User: A lysine at the end of a helix marks the site where this antibody Fv meets its target, a two-component system response regulator from Bacteroidota.

Target: MEILVIDDKQSLSELVAQFLGQSYQVTTKENGLEALTWLQKGNLPDLIITDLEMPEMDGFVFIEKVKGSGLFSDIPIIVLSCRESSADRIKCLKLGAQDYMVKPFNPEELLIRVDKLIMQ

Starting design: VH: QVQLQQSGPRLVRPSQTLSLTCAISGDSVGKYSGISSWIRQSPSRGLEWLGRTYYDSRWINEYAVSVKSRITVNPDTSRNQFTLQLNSVTPEDTALYYCARLILLEDLENEFYWGQGTLVTVSS VL: QSALTQPASVSGSPGQSITISCTGTSSDIGNLNFVTWYQQHPDKAPKVLLYYVDKRASGVSSRFSGSKSGNTASLTISGLQAEDQADYHCSSITTSGTYVFGGGTKLTVL

This is the structural model for those sequences.
Amino acid sequence: MEILVIDDKQSLSELVAQFLGQSYQVTTKENGLEALTWLQKGNLPDLIITDLEMPEMDGFVFIEKVKGSGLFSDIPIIVLSCRESSADRIKCLKLGAQDYMVKPFNPEELLIRVDKLIMQ
Amino acid sequence: QVQLQQSGPRLVRPSQTLSLTCAISGDSVGKYSGISSWIRQSPSRGLEWLGRTYYDSRWINEYAVSVKSRITVNPDTSRNQFTLQLNSVTPEDTALYYCARLILLEDLENEFYWGQGTLVTVSS
Amino acid sequence: QSALTQPASVSGSPGQSITISCTGTSSDIGNLNFVTWYQQHPDKAPKVLLYYVDKRASGVSSRFSGSKSGNTASLTISGLQAEDQADYHCSSITTSGTYVFGGGTKLTVL
Repeated sequence: MEILVIDDKQSLSELVAQFLGQSYQVTTKENGLEALTWLQKGNLPDLIITDLEMPEMDGFVFIEKVKGSGLFSDIPIIVLSCRESSADRIKCLKLGAQDYMVKPFNPEELLIRVDKLIMQ
Repeated sequence: QVQLQQSGPRLVRPSQTLSLTCAISGDSVGKYSGISSWIRQSPSRGLEWLGRTYYDSRWINEYAVSVKSRITVNPDTSRNQFTLQLNSVTPEDTALYYCARLILLEDLENEFYWGQGTLVTVSS
Repeated sequence: QSALTQPASVSGSPGQSITISCTGTSSDIGNLNFVTWYQQHPDKAPKVLLYYVDKRASGVSSRFSGSKSGNTASLTISGLQAEDQADYHCSSITTSGTYVFGGGTKLTVL
């Protein structure tokens, strides 16, 4: 079972990878463009965790391309973001994200949400 | 405009190594979104993917199970080319060999390029 | 032996529509959307017609369309023309990251 983590903050990506890596294989990418390219090379994770504010391709655009293409739309997406507004949450859910968590976050809660989506 | 030019021998003896080169113009072999592949075609096996190479934090190589023990695909950024080496060939490796390049674009508007093909005969 | 199954041949008359099937498993076609279709005329390299199941490559006529249902992908050619007489191949990436091809289909335009 593999998880893709997309965040331009290396310290956060390492923390998430260390915590989830005890149960899952974790691949990290620094932005939506690198992540989308990785998917297009035939890499299909069981779940994606993405930030929203990233260089090159932000998380909103990434979610839209993944969920709107039909190619990758079955891969569940959790948003993990500093953005707290209801508008941002609603936008991500309408684009097709399955869940939304605000930073700072509890790693144990993240694992629980990941487990629930992967086991569906 | 991207073009692929193949070169290499057309006759190879059994047990030797088959070496082919694919030179790229109009693009860089190391482009992040680029994937370089070798594909061969024979009457008995049809089209057969052999392997690919691409850059993703490091050079990644992926090979077909049927040839994995004998194949190497190498990028060469200084000459802007990529090579195929297939060791310990037998007559069953006689085929028309193609190099191919795939450019992945962010709008999912992919570009595909093929070399002209090289017919390689493995015979004593 | 091909990992993906295609009919060996199909035929049609000018103006008709024909469909070529490509059947695999859940690990190559069923759970993935990386099906690519190729047209190959005699003595020429294959040319990509469709990729990602149904997306036409640049310059490819809208007469070519693709679809997938379960473990079977389909290429449909509408308004069949004499120049459509060629070999047609399908391919996919597997869940293990390798590429597999179908055995090819010879299309004859009657």

What surrounds that lysine?

Reply: Target Lys41 lies against VH Ile35, Tyr54 and Leu104, while its neighbour Gln40 touches both VH and VL. Numbering is sequential along each chain, not by an antibody scheme. Every structure here, and every gain, loss or tie, is computed rather than measured.

User: The first round is VH L104Y, in CDR-H3, where leucine rests against target Gln40 and Lys41. Is it likely to strengthen binding?

Reply: No, it probably weakens it. The variant has no reliable modelled pose, so its contacts are unknown. The larger, rigid ring may not fit where leucine does.

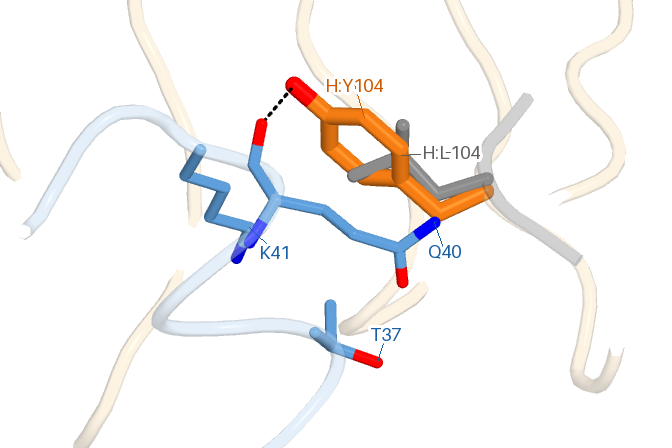
VH L104Y near target Thr37, Gln40 and Lys41, with the old side chain gray, the new one orange and target residues blue. Each close-up shows one of several predicted models, with close polar atoms joined by dashes; only those that persist from model to model count as bonds in the text.

User: VL Tyr52, in CDR-L2, hydrogen-bonds to target Gln40 and touches both it and Leu71. Does Y52N leave the target bound more firmly?

Reply: No, about as firmly, by prediction, so the starting design stays. Asparagine keeps the Leu71 contact but loses Gln40, and VH Asp107 loses its salt bridge to target Lys65. Those lost contacts appear dispensable here.

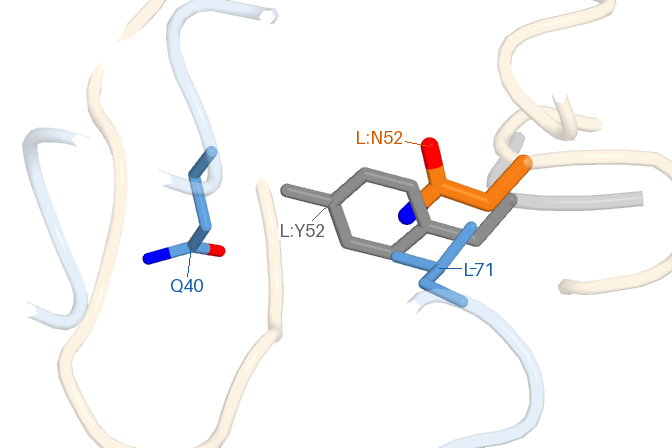
VL Y52N with target Gln40 and Leu71.

User: VH Ile35, in CDR-H1, leans on target Lys41. What is I35Y likely to do to binding?

Reply: Likely diminish it greatly. No dependable pose emerges, but a plausible reason is that tyrosine is too bulky for the space beside the lysine.

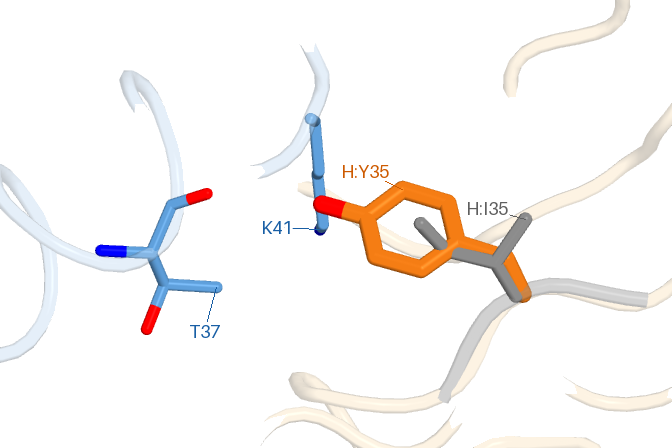
VH I35Y laid onto the earlier design's pose, with target Thr37 and Lys41.

User: VH Asp56, in CDR-H2, forms a salt bridge with target Lys29. Is the D56E variant worse at binding than the starting design?

Reply: Yes, it is predicted to be worse. Glutamate pairs with both Lys29 and Lys41, but the backbones of VH Tyr32 and Tyr55 lose their hydrogen bonds to Lys41. The longer acid may draw that lysine away from its other partners.

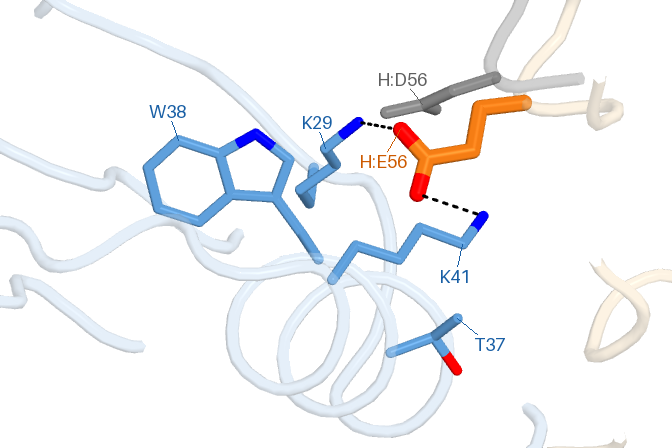
VH D56E with target Lys29, Thr37, Trp38 and Lys41.

User: Does VL Y52I, replacing the tyrosine that meets target Gln40 and Leu71, reduce the hold on the target?

Reply: Yes, the predicted hold is greatly reduced, and there is no trustworthy pose to inspect. Isoleucine is nonpolar and branches close to the backbone, so it may suit this partly polar spot less than tyrosine or asparagine does.

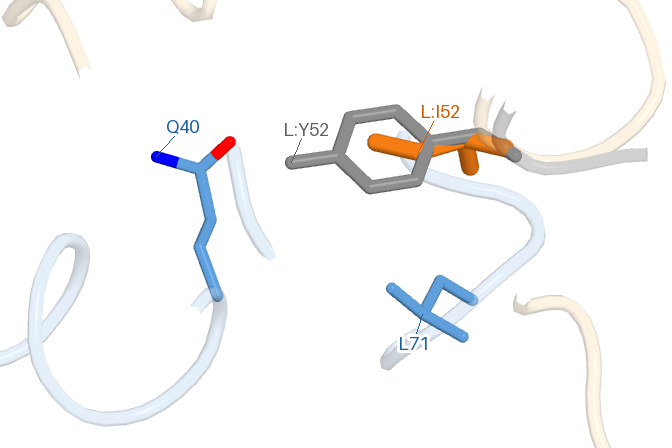
VL Y52I with target Gln40 and Leu71.

User: VH Leu105, in CDR-H3, only grazes target Gln40. Is L105K likely to strengthen binding?

Reply: Yes, likely, and the mutation is carried forward. The backbone of VH Lys105 hydrogen-bonds to Gln40, although the bridge from VH Asp107 to target Lys65 disappears. Since the new bond uses the main chain, lysine may help by letting the loop settle differently.

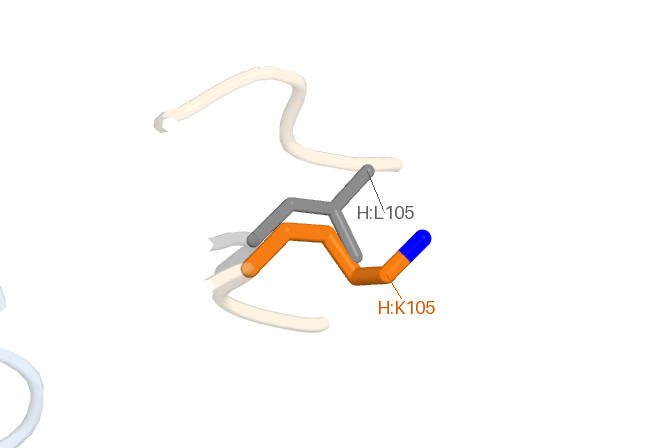
VH L105K, with no target residue close enough to be drawn.

User: VH Tyr32, in CDR-H1, lies against target Glu34 and Thr37, hydrogen-bonds to the Glu34 backbone, and bonds to Lys41 through its own backbone. Does Y32S hold the target more firmly than the best design so far?

Reply: No, the computed hold is about the same, so tyrosine stays. Serine retains only the backbone bond to Lys41, which suggests that the ring adds little.

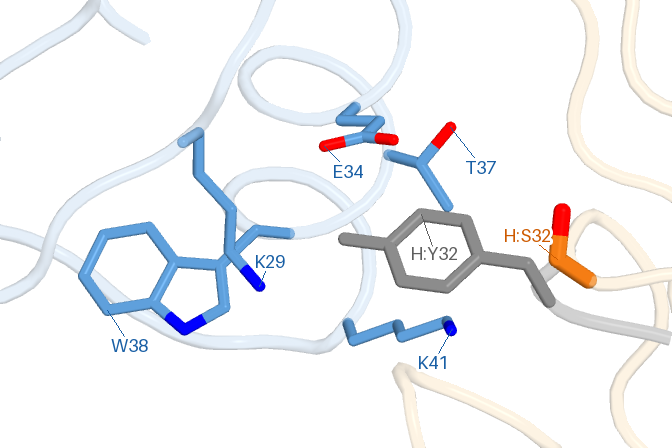
VH Y32S with target Lys29, Glu34, Thr37, Trp38 and Lys41.

User: VL Ile93, in CDR-L3, just brushes target Lys41 and Gly42. What is I93L likely to do to binding?

Reply: Likely enhance it, so it joins VH L105K in the best design so far. Leucine brushes the same residues just as lightly, and the contacts do not explain the gain.

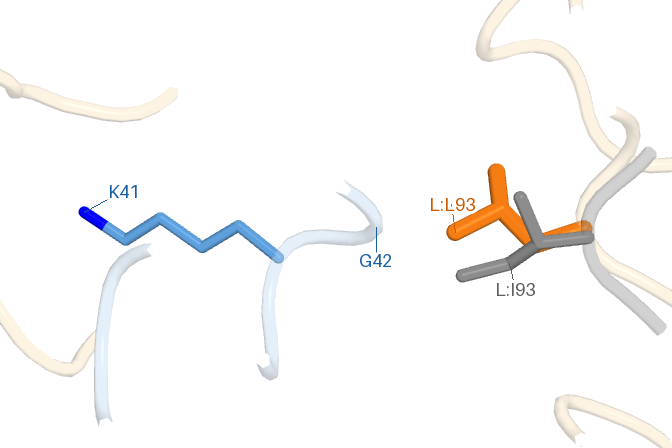
VL I93L with target Lys41 and Gly42.

User: VH D56Q puts an amide in place of the acid that pairs with target Lys29. Is this variant worse at binding than the best design so far?

Reply: Yes, far worse in the prediction. Glutamine touches target Lys29 and Trp38 and hydrogen-bonds to Lys41 and the Glu34 backbone, while VH Glu106 reaches target Met57. However, the salt bridge is gone, VH Tyr32 loses its bond to Glu34, and VL Phe34 and Tyr52 no longer pack against target Gln40. The new contacts apparently cannot offset the missing charge and shifted packing.

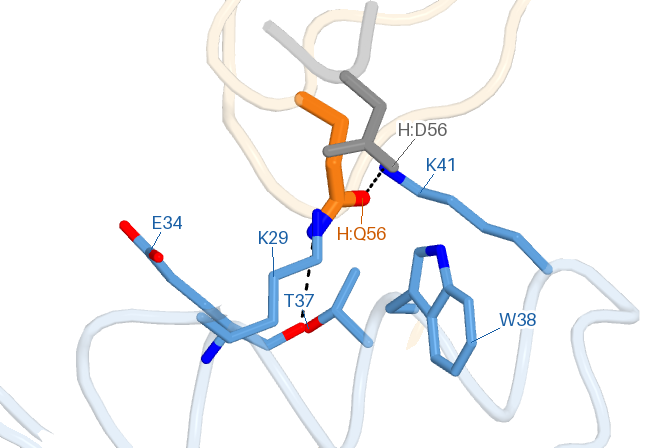
VH D56Q with target Lys29, Glu34, Thr37, Trp38 and Lys41.

User: VL Gly97, in CDR-L3, has no lasting contact with the target. Does G97K loosen the hold?

Reply: No, the modelled hold becomes firmer, and the mutation is kept. Lysine lies against target Gly42 and hydrogen-bonds to Asn43. Its length and polar tip probably let it engage the loop after the helix, which glycine cannot reach.

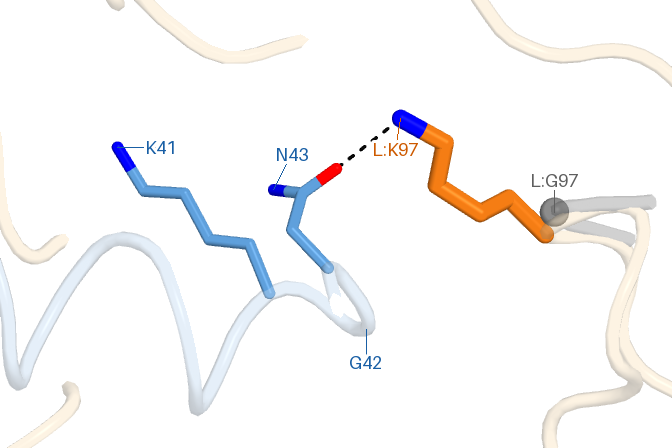
VL G97K with target Lys41, Gly42 and Asn43.

User: This round tries VH Y32S on the updated design, where Tyr32 still contacts target Glu34, Thr37 and Lys41. Is it likely to strengthen binding?

Reply: No, it is probably neutral, and it is not adopted. Again only the backbone hydrogen bond to Lys41 remains, an interaction that needs no aromatic ring.

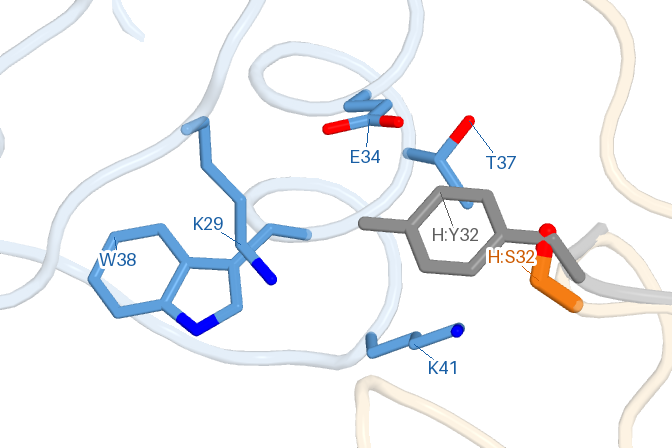
VH Y32S with target Lys29, Glu34, Thr37, Trp38 and Lys41.

User: VH D56S replaces the aspartate bridging to target Lys29 with serine. Is the target bound more firmly than by the best design so far?

Reply: No, it is expected to be bound less firmly. Serine hydrogen-bonds to Lys29, and VH Tyr32 loses its bond to the target Glu34 backbone. A neutral hydroxyl seems an incomplete substitute for a negative charge beside the lysine.

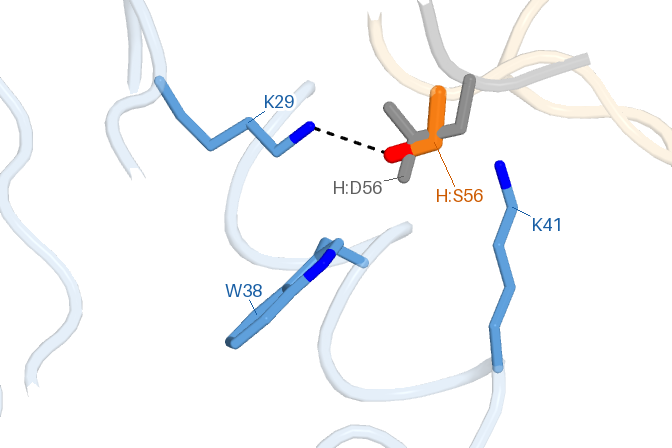
VH D56S with target Lys29, Trp38 and Lys41.

User: What is VH I35R, at the isoleucine resting on target Lys41, likely to do to binding?

Reply: Likely diminish it sharply. Arginine still touches Lys41, but VH Arg52 and VL Asn33 lose their hydrogen bonds to the target backbone at Lys41 and Gly70, respectively, and VL Lys97 comes away from target Gly42. As with tyrosine, bulk may be the problem, here perhaps compounded by placing two positive charges together.

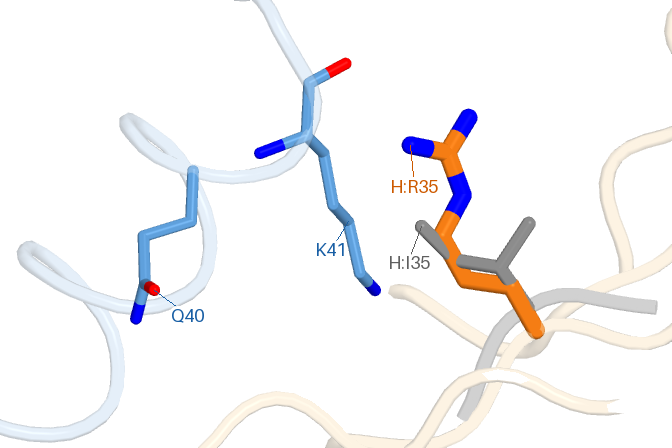
VH I35R with target Gln40 and Lys41.

User: VH Ser33, in CDR-H1, makes only glancing contact with target Thr37. Is the S33K variant worse at binding than the best design so far?

Reply: No, it is predicted to be about equivalent, and serine stays. Lysine reaches target Leu33 and VH Asp56 gains a salt bridge to target Lys41, while VH Tyr32 loses its bond to target Glu34. These changes may cancel, or each may matter little.

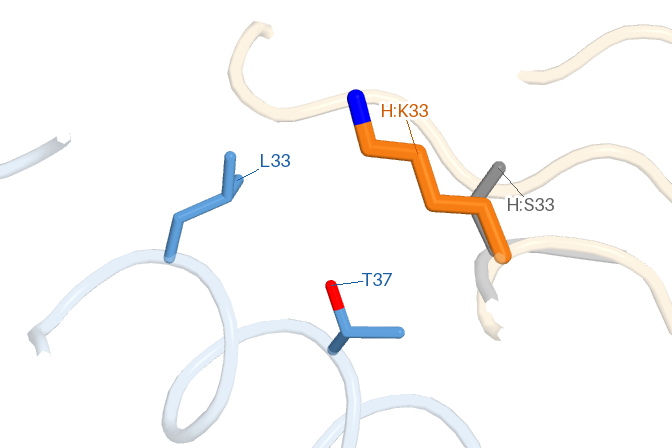
VH S33K with target Leu33 and Thr37.

User: VL Y52H changes the ring that hydrogen-bonds to target Gln40 and sits against it and Leu71. Does it reduce the hold?

Reply: Yes, the computed hold is reduced. Histidine touches both residues without the hydrogen bond, and VH Lys105 also loses its bond to Gln40, although VL Leu93 gains contact with target Gly42. Asparagine is tolerated in the starting design without tyrosine's bond, so the wider disturbance around Gln40 may be the cause.

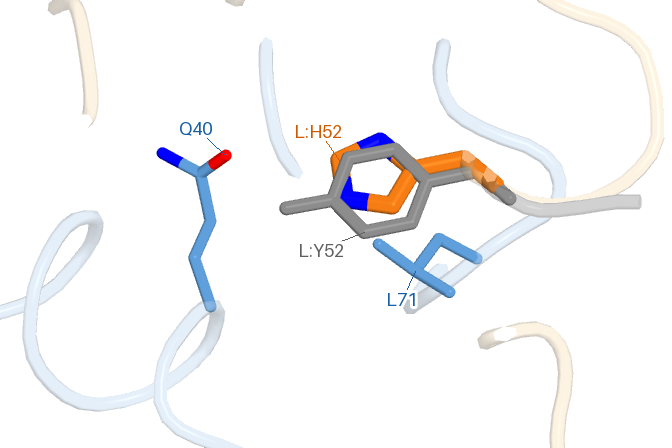
VL Y52H with target Gln40 and Leu71.

User: In the best design so far, VH Asp56 still pairs with target Lys29. Is D56E likely to strengthen binding in this setting?

Reply: No, it is probably neutral, so aspartate remains. Glutamate bridges to target Lys29 and Lys41 and lies against Trp38 and Lys41. This time the VH backbone bonds to Lys41 survive, which may be why the earlier penalty is absent.

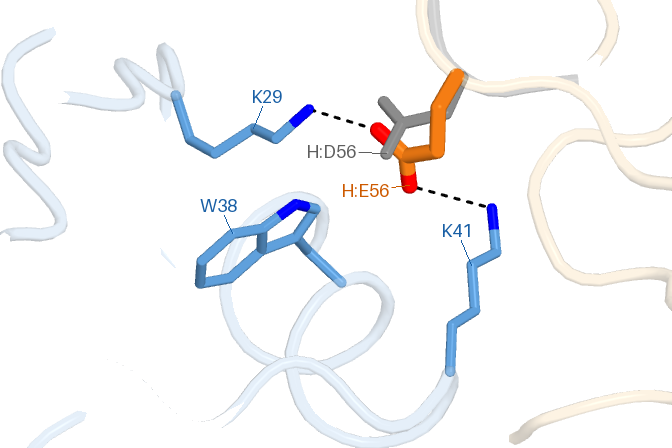
VH D56E with target Lys29, Trp38 and Lys41.

User: Does VL Y52W, replacing the tyrosine that bonds to target Gln40 and touches Leu71, leave the target bound more firmly?

Reply: No, less firmly, by prediction. Tryptophan contacts both residues but makes no hydrogen bond. VH Lys105 loses its bond to Gln40, VH Leu108 its packing there, and VL Lys97 its contact with target Gly42. The larger ring may displace its neighbours.

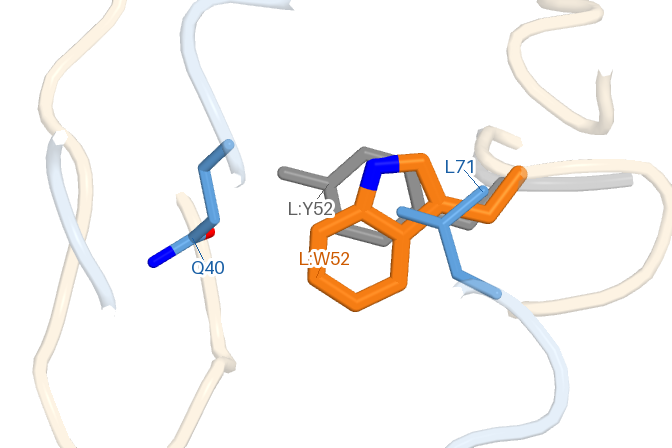
VL Y52W with target Gln40 and Leu71.

User: Which design is best overall?

Reply: The one carrying VH L105K, VL I93L and VL G97K. It is predicted to bind far better than the starting design, and its interface is modelled with confidence.

Final design: VH: QVQLQQSGPRLVRPSQTLSLTCAISGDSVGKYSGISSWIRQSPSRGLEWLGRTYYDSRWINEYAVSVKSRITVNPDTSRNQFTLQLNSVTPEDTALYYCARLILKEDLENEFYWGQGTLVTVSS VL: QSALTQPASVSGSPGQSITISCTGTSSDIGNLNFVTWYQQHPDKAPKVLLYYVDKRASGVSSRFSGSKSGNTASLTISGLQAEDQADYHCSSLTTSKTYVFGGGTKLTVL

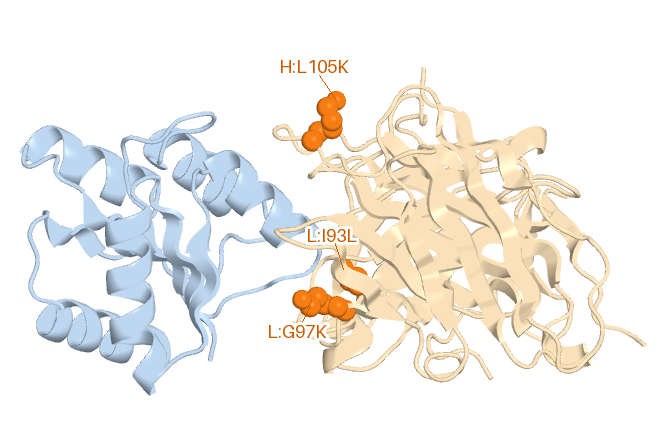
The whole final complex, with the target pale blue, the binder pale orange and the side chains that differ from the start as orange spheres.

User: What does this target want from a binder?

Reply: The predictions favor a close fit around target Lys41 and Gln40. Lys41 is held by hydrogen bonds from VH Arg52 and the backbones of VH Tyr32 and Tyr55, and by packing from VH Ile35, Tyr54 and Leu104. Aliphatic side chains are favored at VH 35 and 104 over the bulkier replacements tried, whereas VH 32 can do without its ring. VH 56 is best left acidic, facing target Lys29, with aspartate more dependable than glutamate.

Target Gln40 bonds to VL Tyr52, VH Asn110 and the backbone of the favored VH Lys105. Along the target's loops, VL Asn33 and Phe34 meet Leu71, and lysine is favored at VL 97, where it reaches Gly42 and Asn43. Leucine is preferred to isoleucine at VL 93, for no evident reason.

The predictions argue against tyrosine or arginine at VH 35, tyrosine at VH 104, glutamine or serine at VH 56, and isoleucine, histidine or tryptophan at VL 52. They also disfavor gaining contacts at the expense of the arrangement around target Gln40 and Lys41.